# Mutating a minibinder against an Rv0428c-like SH3 domain

The target was a histone acetyltransferase Rv0428c-like SH3 domain-containing protein from Micrococcales.

Target sequence: MSDARANALQIGTRVTVRHRIDDDSHSLTDALGEVVALDDAAVMVRTRRGDVRISLAAVVAVRQVPPAPPRRAPRQPPQP

Starting binder sequence: SLEREFRRLIERLERLIERAARRGLAEIYEELVDLFEEVAALQVEFLRRRGVSGERRALIQARADEFQARIDEVFDEIARQ

Predicted structure:
Amino acid sequence: MSDARANALQIGTRVTVRHRIDDDSHSLTDALGEVVALDDAAVMVRTRRGDVRISLAAVVAVRQVPPAPPRRAPRQPPQP
Amino acid sequence: SLEREFRRLIERLERLIERAARRGLAEIYEELVDLFEEVAALQVEFLRRRGVSGERRALIQARADEFQARIDEVFDEIARQ
């Protein structure tokens, strides 16, 4: 088993994936969303702007993001 | 400009946090995700322009990282509730 990055990248987890934008630099960006596909070469992250395919070789860091919390305070009482 | 665009996004974040103080952090979660993605999109847009110097790349990345760190703090606060 590889490092904690591999453990955080599982289908169904919500993550930020920090990855290189191109080959030549320290330029990095983050993709935030749900992992919807994963294979030996790449991860697919479903973001609000669409699905983003990220080469695993370009990944620098992965962090888990908490899931959306439930709405806390309904204004009306529940009715049977 | 880059600085102007980041300032707009930071001001939106601050207004969301103020609003959440009255309605709860859960109410702004989806807007935080949207802002996170807007910062990333802005970063990529500017970094892909031709002729971007190494110093300008570092500045762009530092600004985006600062913004994302603030959003991460709010996500951590939401997780504690």

All structures and binding outcomes described here were computed, and none was measured.

## Along the binder's second helix

Relative to the starting design, Ala41→Gly made the predicted interaction neither stronger nor weaker. Ala41, in the binder's second helix, had only grazed the target's Arg49, and glycine made no steady contact. The binder's Gln61 also lost a hydrogen bond to the backbone of target His26. Neither loss seemed to matter much, and the starting design was kept.

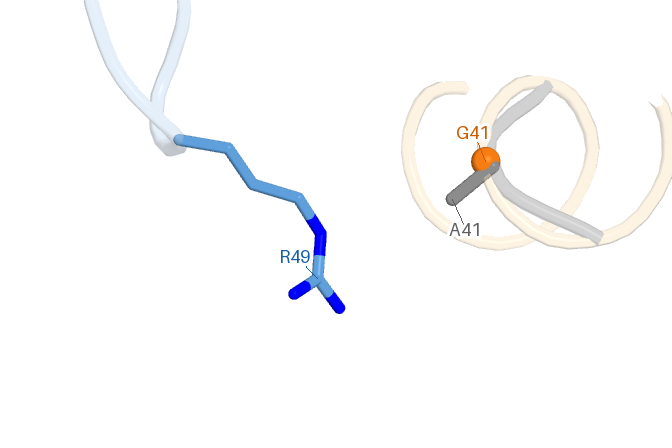
Ala41→Gly beside target Arg49, with the old side chain in gray, the new one in orange and target residues in blue. Only one of the repeated predictions is pictured each time, with dashes for its possible hydrogen bonds; only those that persist from model to model count as bonds in the text.

Tyr29→Arg, Glu30→Gln, Val44→Ile and Phe75→Ile together appeared to impair predicted binding severely. In the starting design, the binder's Tyr29 lay along target Pro67, Ala68 and Pro69, and its Glu30 formed a salt bridge with target Arg48. Val44 rested on target Thr29, and Phe75, in the third helix, covered target Leu32, Val65 and Pro66. The variant could not be placed reliably on the target, so no single mutation could be blamed.

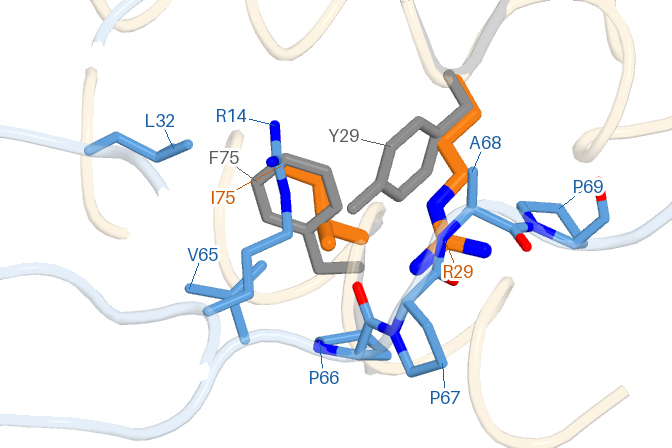
Tyr29→Arg and Phe75→Ile, laid onto the earlier design's pose, with target Arg14, Leu32 and Val65 through Pro69.

## The target's Ile21–Ser27 loop

The Leu47→Tyr variant was predicted to engage the target far more strongly than the starting design did. Tyrosine, late in the second helix, packed against target Ile21 and Ser27, just as leucine had, but the pose shifted. The binder's Ala21 reached target Pro66 and its Tyr29 gained a hydrogen bond to the backbone of target Ala68, while its Arg57 and Gln61 let go of target Ser27. The broad ring may have seated the binder better, although its own contacts did not explain so large a gain. This became the best design so far.

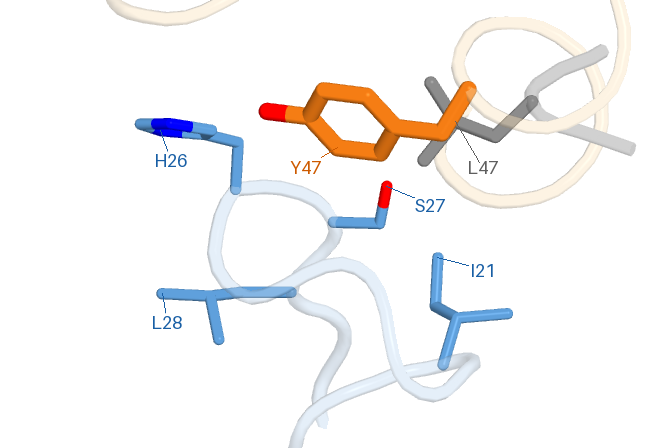
Leu47→Tyr with target Ile21, His26, Ser27 and Leu28.

The next variant combined Glu3→Arg, Glu14→Tyr, Ala20→Gly and Tyr47→Ser, and its modelled hold on the target was much looser. Serine still reached target Ile21 but no longer Ser27, and the pose shifted. In the first helix, Glu14 had hydrogen-bonded to target Thr16, whereas none of the new residues there made steady contact. Losing the ring at position 47 was a plausible cause, though it was not isolated.

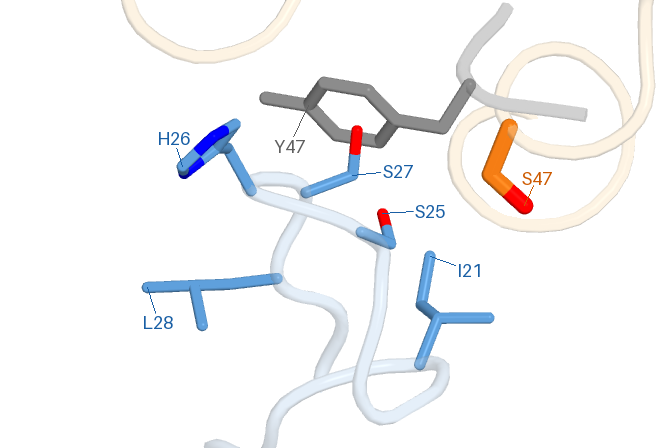
Tyr47→Ser with target Ile21 and Ser25 through Leu28.

## The strands around target Thr16, Asp30 and Leu32

Against the best design so far, the Phe36→Val variant tied on predicted affinity. Phe36, midway along the second helix, had spanned target Thr16, Asp30 and Leu32. Valine reached only Leu32, while the binder's Tyr47 picked up target Asp24. A smaller hydrophobic side chain seemed sufficient here, but Phe36 stayed.

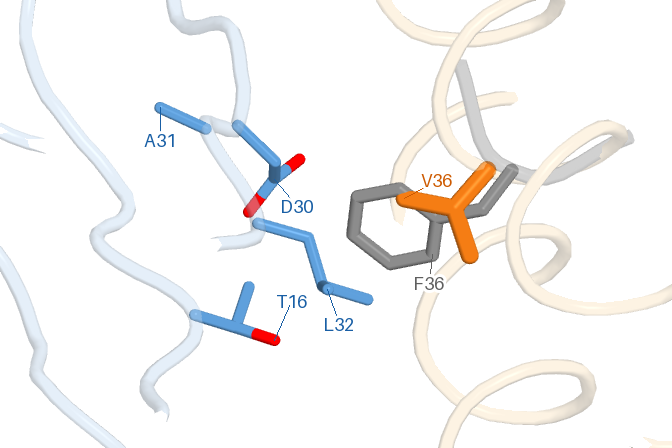
Phe36→Val with target Thr16, Asp30, Ala31 and Leu32.

Glu37→Leu made the predicted interaction much weaker than that of the best design so far. The binder's Glu37 had packed against target Arg48 and Arg49 and hydrogen-bonded to the backbone of Arg48. Leucine lay on target Leu32 instead, and in the shifted pose the binder's Val33 also left that Arg48. A hydrophobic side chain probably could not replace an acidic one beside these arginines.

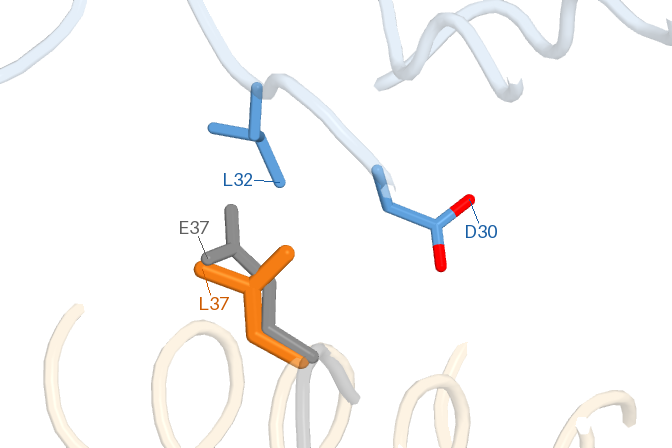
Glu37→Leu, with the old binder laid onto the new pose, near target Asp30 and Leu32.

Glu14→Val appeared to have no real effect on predicted binding. The binder's Glu14 had hydrogen-bonded to target Thr16, but it also sat close to the like-charged target Asp30. Valine gave up both and packed on target Arg63, which also formed a salt bridge with the binder's Glu18. The gains and losses may have cancelled, and the mutation was set aside.

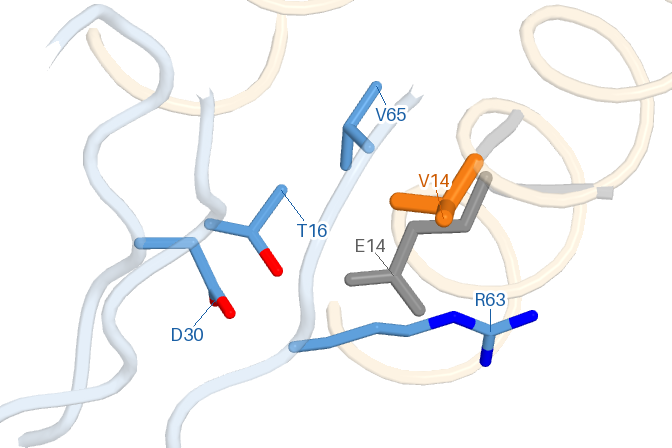
Glu14→Val with target Thr16, Asp30, Arg63 and Val65.

The variant carrying Phe36→Arg, Glu37→Ala, Val44→Met and Tyr47→Trp was predicted to engage the target far less strongly than the best design so far. It adopted a different pose, in which the new Arg36 faced the like-charged target Arg18 and Ala37 no longer reached the target's Arg48 and Arg49. Met44 lay on target Ile21 and Ser25, while Trp47 only brushed target Asp24. With so much of the second helix altered, the cost could not be divided among the mutations.

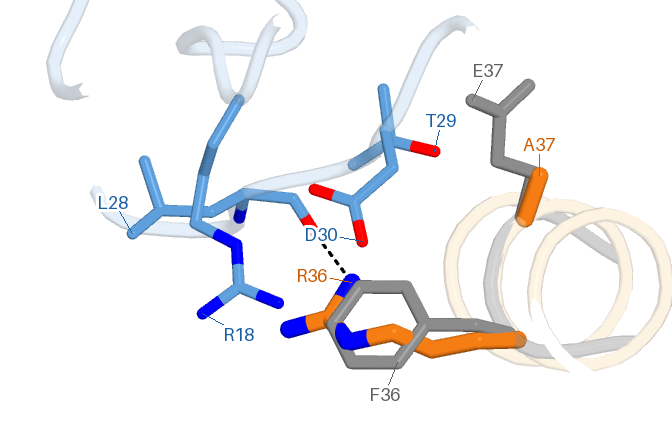
Phe36→Arg and Glu37→Ala, with the old binder laid onto the new pose, near target Arg18, Leu28, Thr29 and Asp30.

## The target's proline-rich stretch

With Tyr29→Leu, the binder's modelled hold on the target was looser. Tyr29, early in the second helix, had hydrogen-bonded to target Arg14 and to the backbone of Pro66 and Ala68, while lying along Pro67 through Pro69. Leucine packed only on Pro66. The pose shifted, and the binder's Glu30 reached target Arg14, Ala68 and Pro69 without making up the difference. Aromatic rings stack well on prolines, and leucine offered neither a ring nor a polar group.

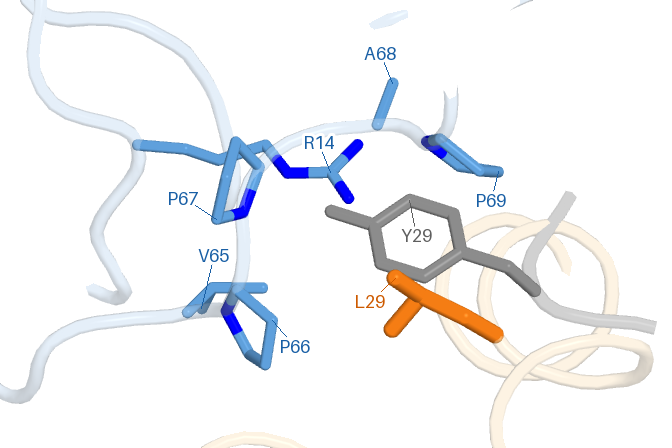
Tyr29→Leu with target Arg14 and Val65 through Pro69.

Against the best design so far, the variant with Tyr29→Phe, Phe36→Met, Glu37→Lys and Glu38→Asp lost heavily on predicted affinity. No reliable pose emerged, so its contacts could not be read. Chemically, it removed the hydroxyl at position 29 and reversed the charge at position 37, which had faced target Arg48 and Arg49. Either could have contributed, as could the other mutations.

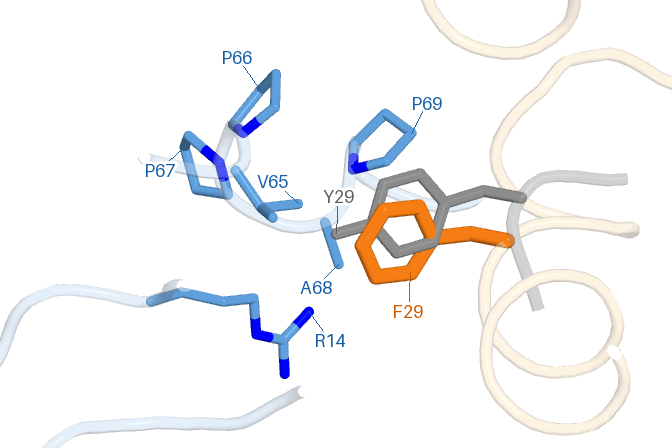
Tyr29→Phe with target Arg14 and Val65 through Pro69.

## Target Thr29, Asp30 and the Arg48–Arg49 loop

Relative to the best design so far, Glu14→Gln, Gly24→Gln, Phe36→Gln and Arg48→Gly made the predicted interaction much weaker. Gln36 hydrogen-bonded to the backbone of target Asp30 but lost phenylalanine's packing, including that on target Leu32. The binder's Arg48 had rested on target Ile21, whereas Gly48, Gln14 and the loop residue Gln24 made no steady contact. The pose shifted, and the combined loss of packing may have outweighed the new contacts.

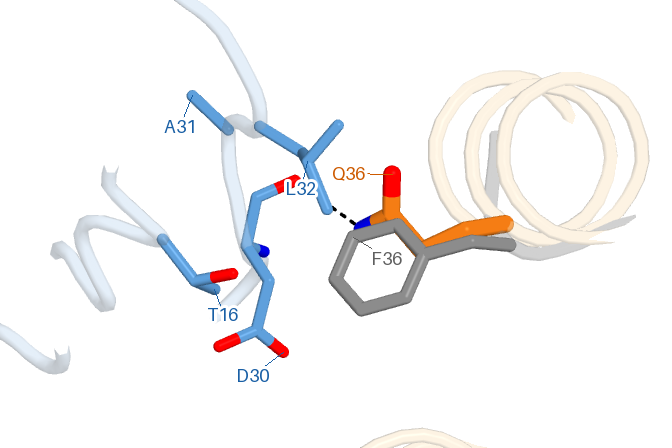
Phe36→Gln with target Thr16, Asp30, Ala31 and Leu32.

Glu37→Lys on its own appeared to impair predicted binding sharply. Lysine still packed on target Arg48, but it lost the hydrogen bond to that residue's backbone and the contact with target Arg49. It also brought positive charge to an already positive loop. Taken with the leucine result, this suggested that position 37 needed an acidic side chain.

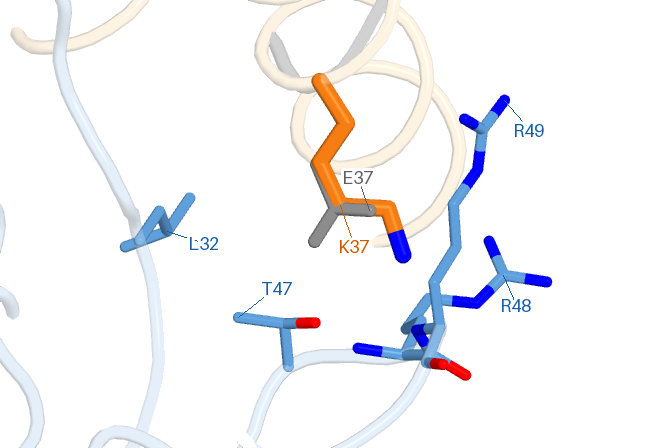
Glu37→Lys with target Leu32, Thr47, Arg48 and Arg49.

The variant with Glu5→Ala, Ala40→Pro, Gln43→Glu and Gln68→Thr was predicted to engage the target far less strongly than the best design so far. The binder's Gln43 had hydrogen-bonded to target Thr29 and the backbone of Leu28, whereas glutamate lost those bonds and sat near the like-charged target Asp30. Pro40 packed on Asp30 but lacked alanine's backbone hydrogen bond to Thr29, and proline also tends to bend a helix. Positions 5 and 68 made no steady contact before or after, leaving 40 and 43 as the likelier causes.

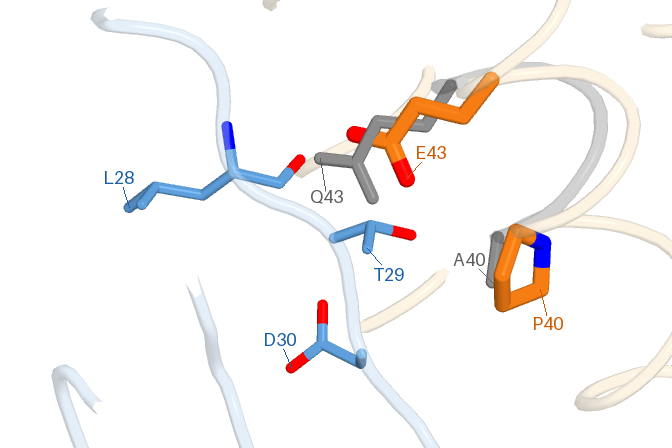
Gln43→Glu and Ala40→Pro with target Leu28, Thr29 and Asp30.

## Target Arg63 through Arg71

With Glu14→Tyr, Val33→Thr, Val44→Leu and Arg50→Lys, the modelled hold on the target was neither tighter nor looser. This time Tyr14 packed on target Thr16, Arg63 and Val65 and hydrogen-bonded to the backbone of Gln64. Thr33 kept target Leu32 but lost Arg48, Leu44 kept target Ile21 but lost Thr29, and Lys50 made no steady contact. Gains on the first helix may have offset losses on the second, and nothing was carried forward.

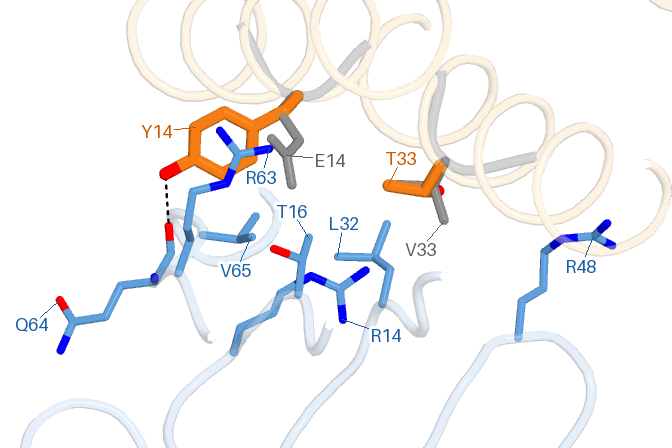
Glu14→Tyr and Val33→Thr with target Arg14, Thr16, Leu32, Arg48 and Arg63 through Val65.

Against the best design so far, the variant with Tyr29→Gln, Glu30→Asp, Tyr47→Phe and Arg48→His tied on predicted affinity. Gln29 retained only the contact with target Pro69, and His48 scarcely reached target Ile21. The binder's Asp30 preserved the salt bridge with target Arg48, and Phe47 spread over target Ile21, Asp22, Ser25 and Ser27. That wider packing might have compensated at position 29, but the contacts did not settle why Tyr29 was dispensable here. The variant was not adopted.

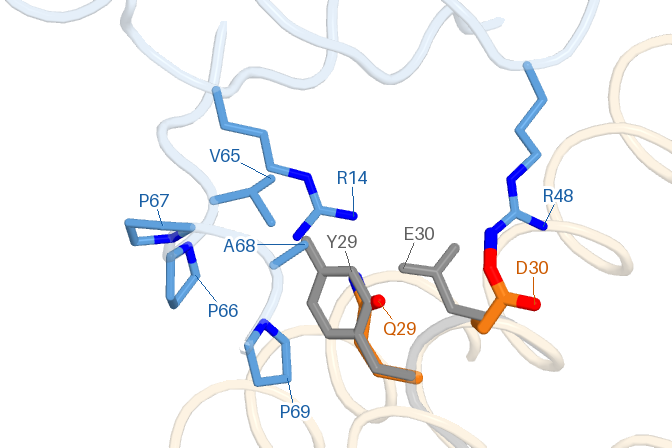
Tyr29→Gln and Glu30→Asp with target Arg14, Arg48 and Val65 through Pro69.

Relative to the best design so far, Glu14→Met, Ala26→Leu, Phe36→Pro and Ala41→Lys made the predicted interaction much weaker. Met14 packed on target Thr16, Arg63 and Val65, Leu26 kept alanine's contacts with target Pro69 and Arg71, and Lys41 lay against target Arg49. Pro36, however, made no steady contact. The binder's Tyr29 lost its hydrogen bonds to target Arg14 and Ala68, and its Glu30 lost the salt bridge with target Arg48. A proline distorting the second helix would fit these losses, although it was not tested alone.

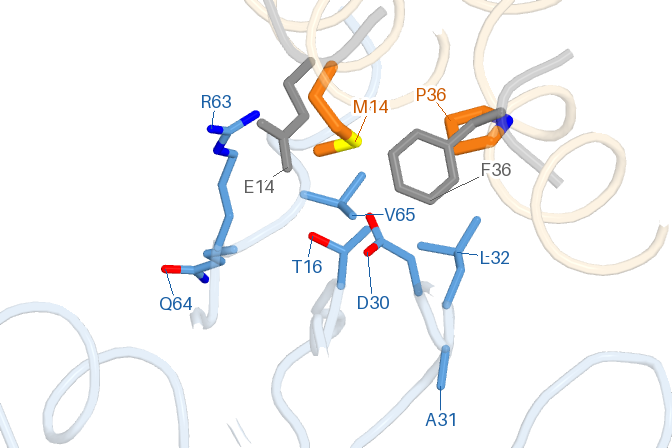
Glu14→Met and Phe36→Pro with target Thr16, Asp30 through Leu32 and Arg63 through Val65.

Glu14→Val, Ala26→Gly, Glu27→Asp and Ala40→Thr together appeared to improve predicted binding. Val14 again removed the like charge near target Asp30 and packed on target Arg63, which paired with the binder's Glu18. Asp27 kept the salt bridge with target Arg71 and added packing against it. Gly26 and Thr40 touched the target only lightly, and the binder's Glu37 lost its hydrogen bond to the backbone of target Arg48. Because Glu14→Val alone had tied, the gain probably involved the other mutations, though none was isolated. All four were kept.

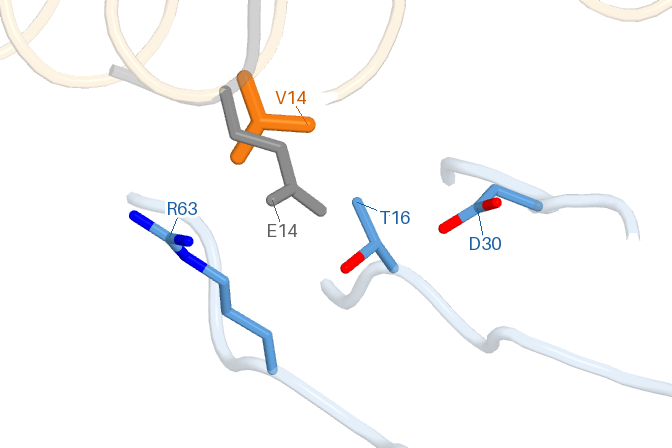
Glu14→Val with target Thr16, Asp30 and Arg63.

## What the target wants from a binder

The best design overall carried Glu14→Val, Ala26→Gly, Glu27→Asp, Ala40→Thr and Leu47→Tyr, and it was predicted to bind far better than the starting design.

Final binder sequence: SLEREFRRLIERLVRLIERAARRGLGDIYEELVDLFEEVTALQVEFYRRRGVSGERRALIQARADEFQARIDEVFDEIARQ

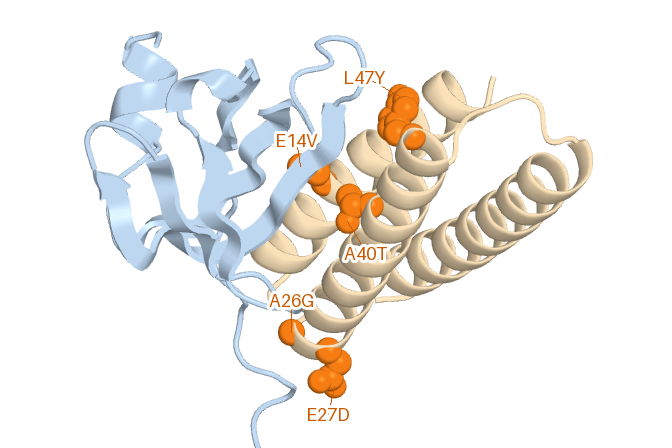
The whole final complex, with the target in pale blue, the binder in pale orange and side chains that differ from the start as orange spheres.

The predictions favored an interface carried mainly by the binder's second helix. The clearest preferences were for tyrosine at position 47, against target Ile21 and Ser27, and glutamate at 37, beside target Arg48 and Arg49. Phenylalanine at 47 was tolerated in combination, while serine and tryptophan appeared only in much poorer variants. At 29, tyrosine suited the target's proline-rich stretch better than leucine, although glutamine was tolerated alongside other mutations. Position 36 favored a hydrophobic side chain over target Leu32, either phenylalanine or valine.

The favored design also matched the target's arginines with acidic residues: Glu18 for Arg63, Asp27 for Arg71, and Glu30 and Asp34 for Arg48. The binder's own Arg48 and Arg50 paired with target Asp22 and Asp24, and its neutral Gln43 hydrogen-bonded to target Leu28 and Thr29. Positions 14 and 41 seemed more permissive.

The predictions argued most directly against lysine or leucine at 37 and leucine at 29. Less certainly, since these came only in combinations, they disfavored proline within the second helix, polar or charged residues at 36, and an acidic residue at 43 near target Asp30.